Q: What is the target?

A: RsfS, a ribosomal silencing factor from Bacillota. The binder is a nanobody. Every structure and outcome here is a prediction, with no affinity measurement behind it.

Q: The target sequence is MTREPGSGSRKLALLAAETAADKKAHDVQLLEVGRVSIIADYFLLGTGTSATQVHAICDHLVEQLKKEGHQALRIEGYREGWWVVLDYGGLVIHIFQPEARAFYDLERLWSEAPPVDLRTP

The starting nanobody is EVQLVESGGGVVQPGGSLRLSCAASGFTFSDSIMYWYRQAAGIERELIASIRSPGKTYYVKSVKGRFTISRDNSENTMYLQMNSLRAEDTGLYYCAKGDEEDLARGYDPSKAHDYWGQGTLVTVSS

Folding the sequences together gives this model.
């Protein structure tokens, strides 16, 4: 399926990517999975180097997105901080420790989804 | 119809080796993430190793460097080579599967194992 994601999902995804980077998530990547699948519009990927950093990134994301009127539909893995999923429907956020990110390798699984360029000009 | 059958357990001295097998049927083995768990007496099952197709692996710290997980997709079989065994490795060893489809949907496949074998007992005795 090749369609433009809803503008609300894109704004949320860009806010989430900025928010994760502000909290020092490593290797932040936003993938337009909605270009190749119906399961979501975007996946946001980020890495925290410890369970403590993963928790901090996820707490910051939850707080900032709530200020913009968005609550997660599902949160998984938070207690362990190994791989945390914050599911907002059209946006699914994945915050990993490094070994979890390498093992699951969602980037390879979704290699046909276009990445969103997050660099400032 | 999903079946997972563990074998290869036994009694071994500390420092010894065992090779466990997990024979799988009733699903497309080559599309599945496979896991080894162990259960010591009085403790919940714990994940110890996992393997994808193609071949990416993960190990918990307590077994990393001593255990090697592998799979043979042509035989629908996963293996666990256990070297340098210690008394704390004693327990019942189970294999489990996770769906690659769950991973693609953003779910952790290790959180919803629906199919378990009977396990194979490993006893490391001094």

Where do they meet?

A: At an aromatic patch, where target Phe103 and Tyr104 sit on a helix, Trp82 in a loop and Trp83 on a strand. The binder's CDR2 covers Phe103, while CDR3 lies across Trp83 and Tyr104. Numbering is sequential along each chain, with no antibody scheme.

Q: The first round is Y107R+D108P, in CDR3. Binder Tyr107 rests against target Arg74, while Asp108 touches target Trp83 and hydrogen-bonds to Tyr104. Does the pair bring stronger predicted binding?

A: Yes, and it becomes the parent sequence for further mutations. Arg107 forms a salt bridge with target Glu76, despite the like charge of Arg74 nearby. Pro108 lies against target Glu76, Trp83 and Val85. Its ring may suit this largely nonpolar surface and stiffen the loop, but neither mutation can take sole credit.

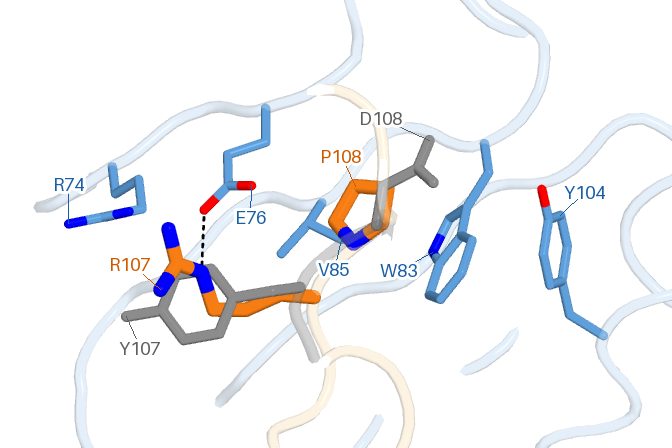
Y107R+D108P near target Arg74, Glu76, Trp83 and Val85, with old side chains gray, new ones orange and target residues blue. These views use one predicted model apiece and draw its polar contacts as dashes; the discussion ignores those that don't recur across predictions.

Q: Y58F+P109I changes CDR2's Tyr58, which touches target Trp82, Glu99 and Phe103, and CDR3's Pro109, which touches target Trp83 and Tyr104. Is it an improvement or a liability?

A: A predicted liability. Phe58 keeps those contacts, but Ile109 finds no lasting partner, and binder Arg107 loses its salt bridge. Removing the proline may unsettle CDR3.

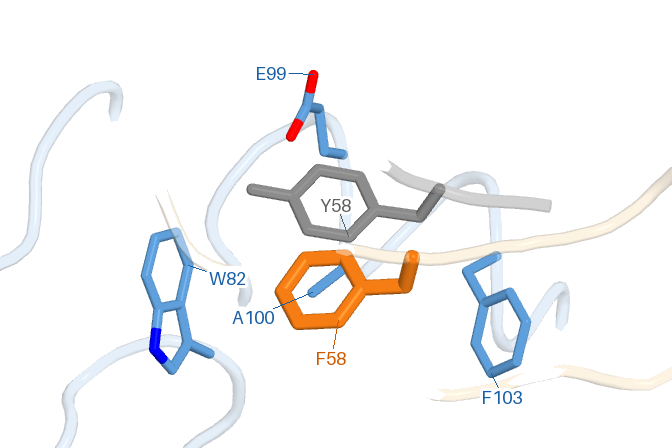
Y58F beside target Trp82, Glu99, Ala100 and Phe103.

Q: In L103I+A112D, CDR3's Leu103 starts against target Trp83 and Tyr104, while Ala112 has no regular contact. Is this variant predicted to improve on the parent sequence?

A: No, it is roughly equal and is not kept. Ile103 reaches the same rings, as might be expected of a similar hydrophobe, and Asp112 stays unengaged. Binder Tyr35 loses its hydrogen bond to target Tyr104.

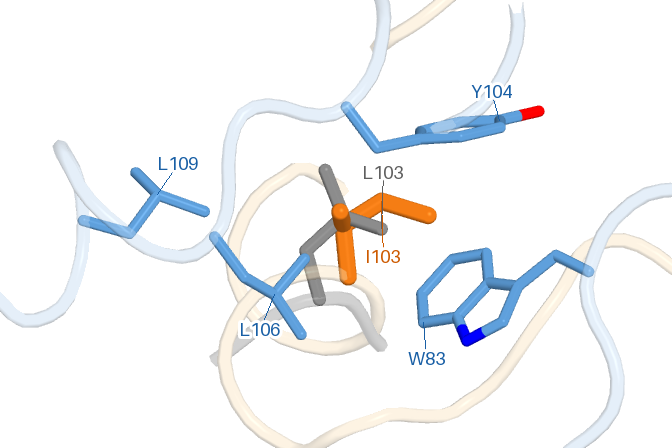
L103I with target Trp83, Tyr104, Leu106 and Leu109.

Q: Y35F+G106H alters that Tyr35, in CDR1, and CDR3's Gly106, which skims target residues including Ile39, Phe43 and Val92. Would the nanobody bind any differently?

A: Yes, much more weakly in the prediction. His106 settles against those target residues, but Phe35 lacks the hydroxyl for the hydrogen bond and only grazes target Tyr104. The lost bond, a rigid ring replacing glycine, or both could be responsible.

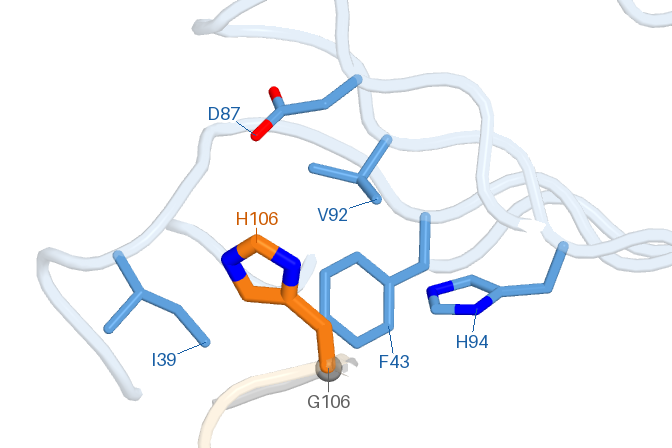
G106H among target Ile39, Phe43, Asp87, Val92 and His94.

Q: P108R+P109W replaces both CDR3 prolines, which together cover target Glu76, Trp83, Val85 and Tyr104. Does stronger binding result?

A: No, predicted binding weakens sharply. The binder cannot be placed reliably, so there are no new contacts to interpret. Possibly the loop needs the prolines to hold its shape.

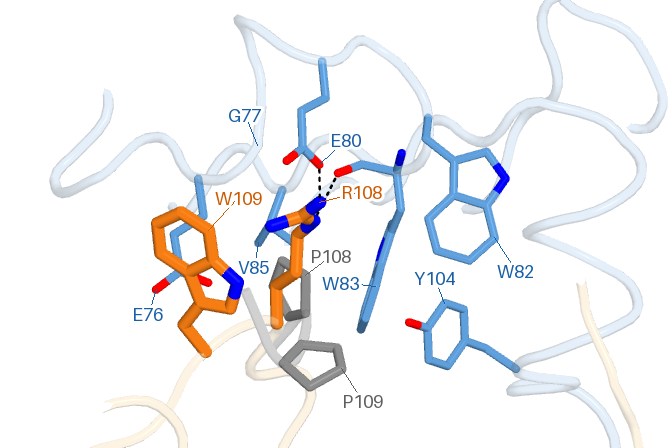
P108R+P109W with target Glu76, Trp82, Trp83, Val85 and Tyr104.

Q: R52Y+P108V changes binder Pro108 again, along with CDR2's Arg52, which leans on target Phe103 and hydrogen-bonds to the backbone of Phe103 and Tyr104. Does it help or hurt?

A: It is predicted to hurt badly. The binder shifts, with Tyr52 meeting target Arg108 and Leu109, and Val108 meeting target Trp83 and Tyr104. Binder Ile33 and Lys56 both leave target Phe103. Arginine's hydrogen bonds may anchor the original placement, though the proline's loss could also matter.

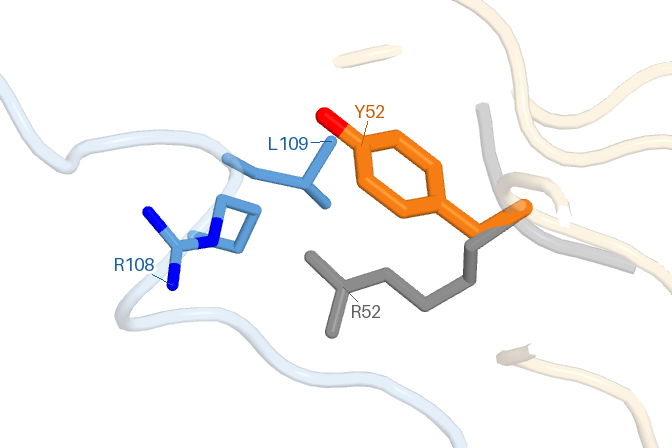
R52Y near target Arg108 and Leu109, with the old binder laid onto the new pose.

Q: Now comes A112D alone, at a binder position with no regular target contact. Is it predicted to be an improvement?

A: No, a step backward. Asp112 still has no partner. Some polar contacts appear elsewhere and binder Tyr35 again loses its hydrogen bond, leaving the cause unclear. Since L103I+A112D is neutral, Ile103 may offset a cost of Asp112.

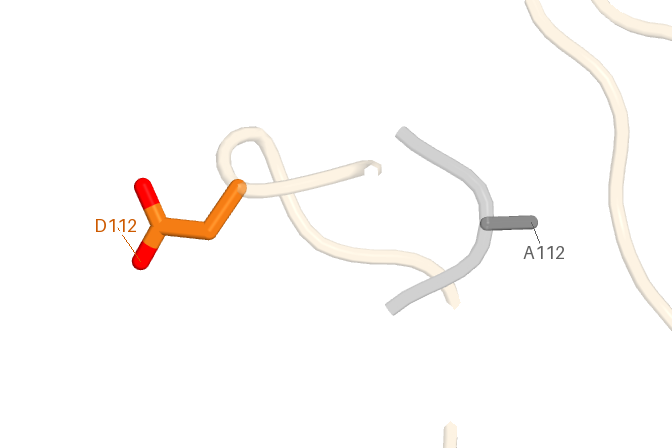
A112D, with the old binder laid onto the new pose and no target residue close enough to draw.

Q: A104T+K111Q changes CDR3's Ala104, which brushes target Ile39, Leu109 and Trp110, and Lys111, which has no settled contact in the parent sequence. Would binding differ?

A: Essentially not, by prediction, so the parent sequence stays. Thr104 touches target Leu109 and Gln111 touches target Glu80, but these contacts seem to add little.

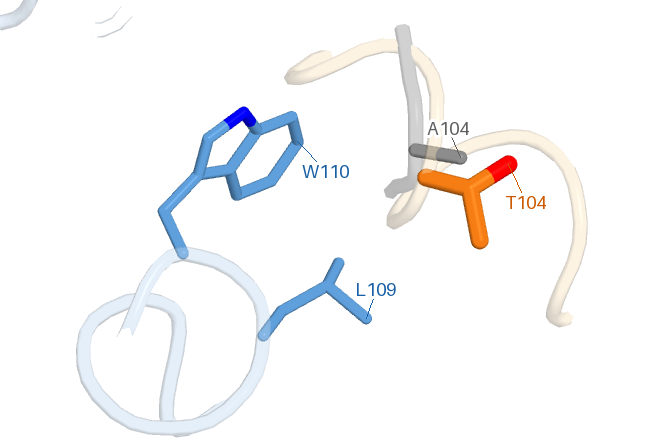
A104T beside target Leu109 and Trp110.

Q: In R105Y+R107Y, CDR3's Arg105 starts out just reaching target Ile39, and Arg107 pairs with target Glu76. Do the tyrosines strengthen binding?

A: No, computed binding weakens. Tyr105 contacts target Ile39 and makes a backbone hydrogen bond to Arg74, against which binder Tyr107 also rests. These gains may not repay the lost salt bridge to Glu76.

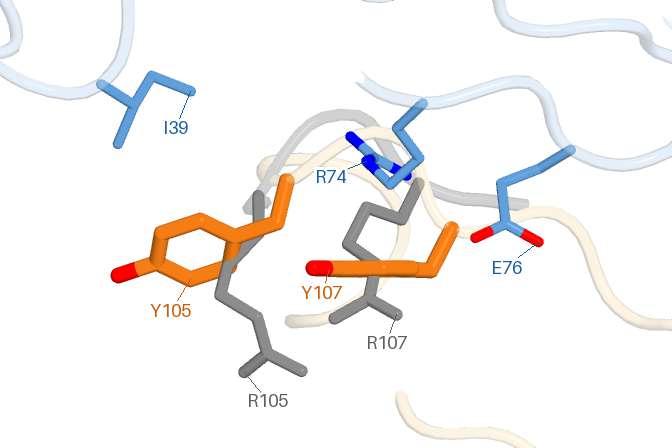
R105Y+R107Y with target Ile39, Arg74 and Glu76.

Q: P108F changes only the binder proline lying over target Glu76, Trp83 and Val85. Does it improve binding, or is it a liability?

A: It is a large predicted liability. Phe108 keeps those partners and adds target Gly77, but binder Arg107 loses its salt bridge and Pro109 leaves target Tyr104. Proline's compact, constrained ring probably helps position its neighbors.

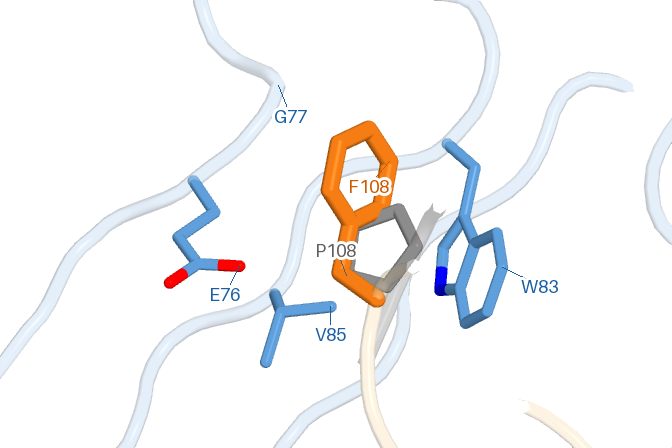
P108F against target Glu76, Gly77, Trp83 and Val85.

Q: L103I+D114L revisits binder Leu103, on target Trp83 and Tyr104, and changes CDR3's Asp114, which has no lasting target contact. Is it predicted to beat the parent sequence?

A: Yes, and it becomes the new parent sequence. Ile103 keeps both rings, and Leu114 remains unengaged. Binder Leu47 now meets target Trp82, while binder Ala104 and Gly106 gain backbone hydrogen bonds to target Trp110 and Arg74, respectively. The loop may be better seated. A benefit from the beta-branched isoleucine fits the earlier hint, but Leu114 may contribute.

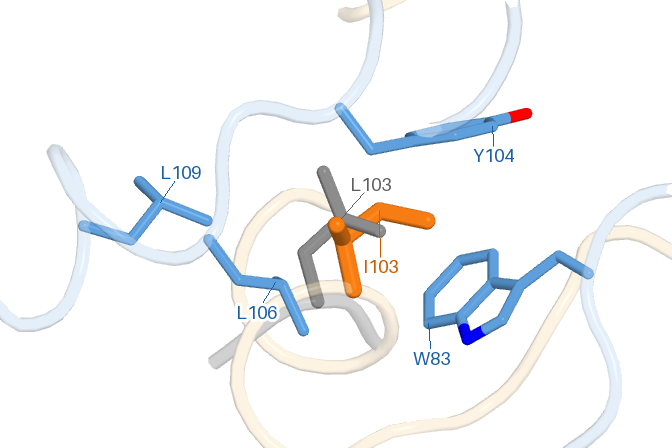
L103I near target Trp83, Tyr104, Leu106 and Leu109.

Q: S50T+E100Y alters CDR2's Ser50, which touches target Phe103, and CDR3's Glu100, which has no regular partner. Would the nanobody bind differently?

A: Yes, more weakly as modelled. Thr50 still touches Phe103 and Tyr100 gains nothing, while binder Arg52 and Lys56 lose hydrogen bonds to the backbone of target Tyr104 and Ala102, respectively. The added methyl might nudge CDR2, though it is not tested alone.

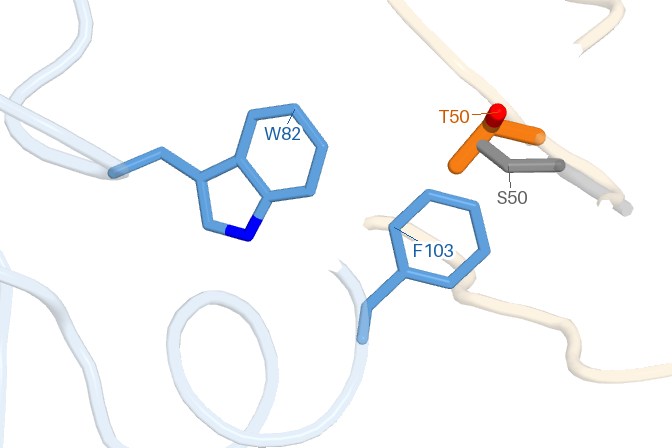
S50T beside target Trp82 and Phe103.

Q: I103L+R107Y restores two starting residues. Binder Ile103 touches target Trp83 and Tyr104, and Arg107 now only grazes target Arg74, Glu76 and Trp83. Does binding get stronger?

A: No, predicted binding falls steeply. Leu103 keeps both rings and Tyr107 meets target Arg74, but binder Tyr35, Leu47 and Lys56 lose contacts with the aromatic patch. Small differences in CDR3 shape may spread across the interface.

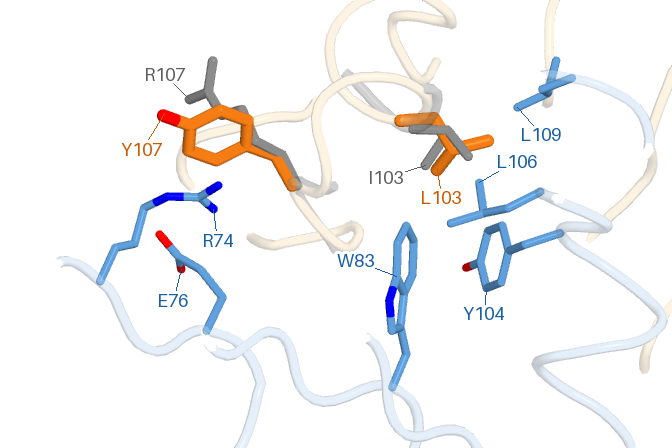
I103L+R107Y with target Arg74, Glu76, Trp83 and Tyr104.

Q: G106K+R107N replaces that lightly engaged Arg107 and binder Gly106, which has a backbone hydrogen bond to target Arg74. Is it a gain or a liability?

A: A severe liability, as predicted. Lys106 keeps the bond, touches target Val92 and forms a salt bridge with Asp87, while Asn107 hydrogen-bonds to target Arg74. However, the lysine's positive charge also sits near Arg74. That repulsion, or losing binder Arg107, may outweigh the gains.

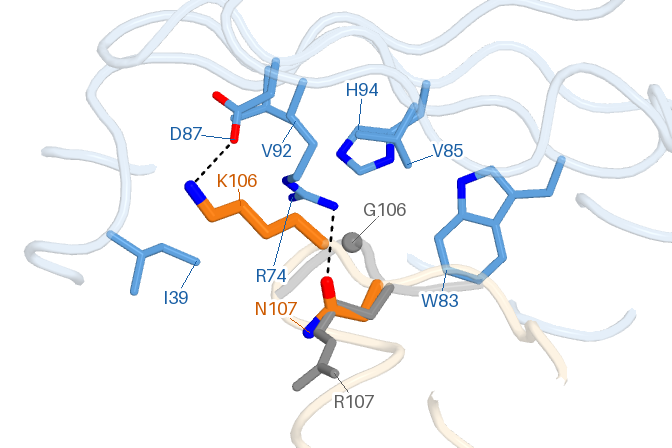
G106K+R107N among target Arg74, Asp87 and Val92.

Q: K56L removes a CDR2 lysine that touches target Phe103, hydrogen-bonds to the Ala102 backbone and forms a salt bridge with Asp105. Is an improvement predicted?

A: No, the result is about level, and the parent sequence stays. Leu56 retains only the Phe103 contact. The polar links may be worth little overall, perhaps because water competes for them.

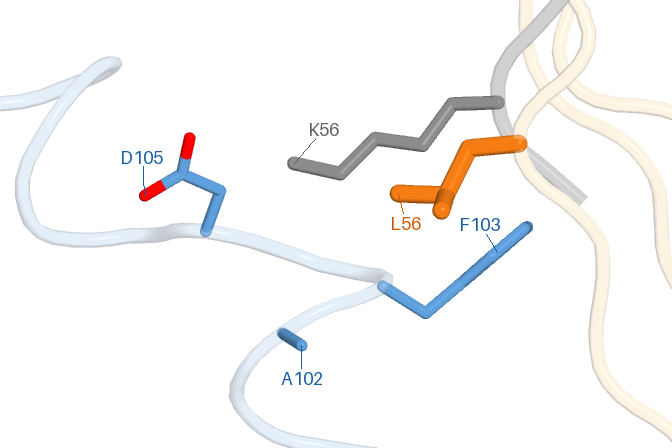
K56L beside target Ala102, Phe103 and Asp105.

Q: G106Q changes binder Gly106 alone, with its backbone bond to target Arg74. Would binding be any different?

A: Predicted binding is essentially unchanged, and the mutation is not kept. Gln106 preserves the bond and reaches target Phe43, Val85 and His94, while binder Ile103 and Pro109 leave target Trp83. A side chain can apparently fit here, but gains and losses seem to cancel.

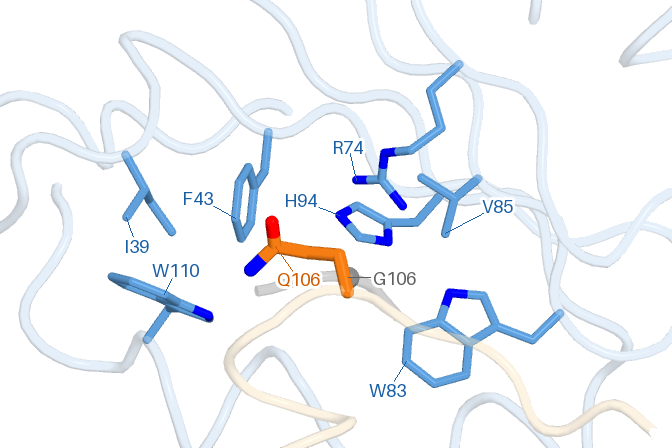
G106Q among target Phe43, Arg74, Trp83, Val85 and His94.

Q: K111D reverses the charge of CDR3's Lys111, which has no lasting target contact. Does it bring stronger binding than the parent sequence?

A: Yes, stronger binding is predicted, and it is kept. Asp111 has no regular partner either, and the only change elsewhere puts binder Arg52 near the like-charged target Arg108. The contacts do not explain the gain.

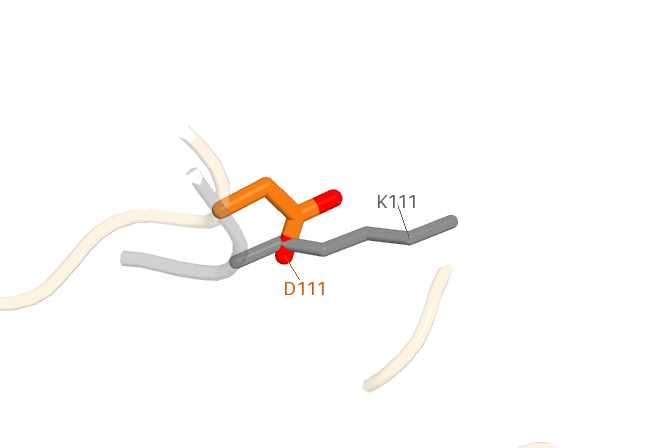
K111D, with no target residue close enough to draw.

Q: Which design comes out best overall?

A: The one carrying L103I+Y107R+D108P+K111D+D114L. It is predicted to bind far better than the start, with a confidently modelled interface.

Its sequence is EVQLVESGGGVVQPGGSLRLSCAASGFTFSDSIMYWYRQAAGIERELIASIRSPGKTYYVKSVKGRFTISRDNSENTMYLQMNSLRAEDTGLYYCAKGDEEDIARGRPPSDAHLYWGQGTLVTVSS

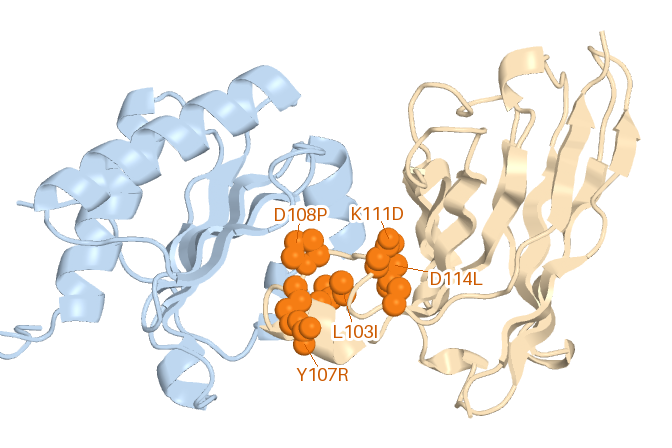
The whole final complex, with the target pale blue, the binder pale orange and side chains that differ from the start as orange spheres.

Q: What does this target want from a binder?

A: The predictions favor close coverage of its aromatic patch. Binder Ile33, Ser50, Arg52, Lys56 and Tyr58 surround target Phe103. They favor keeping a small residue at binder position 50 and arginine at 52 to bond with the target backbone, while 56 accepts lysine or leucine. Binder Tyr35's hydroxyl may also be worth keeping.

In CDR3, they favor isoleucine at 103 and prolines at 108 and 109 against target Trp83, with arginine at 107, though much of that evidence comes from paired mutations. Binder position 106 takes glycine or glutamine. Away from direct contact, aspartate helps at 111 but hurts at 112, and leucine at 114 accompanies a gain.

They disfavor bulky replacements for the prolines, and variants carrying histidine or lysine at 106 or tyrosine at 107. Above all, they argue against gaining a local contact at the expense of the wider hold on target Trp83, Phe103 and Tyr104.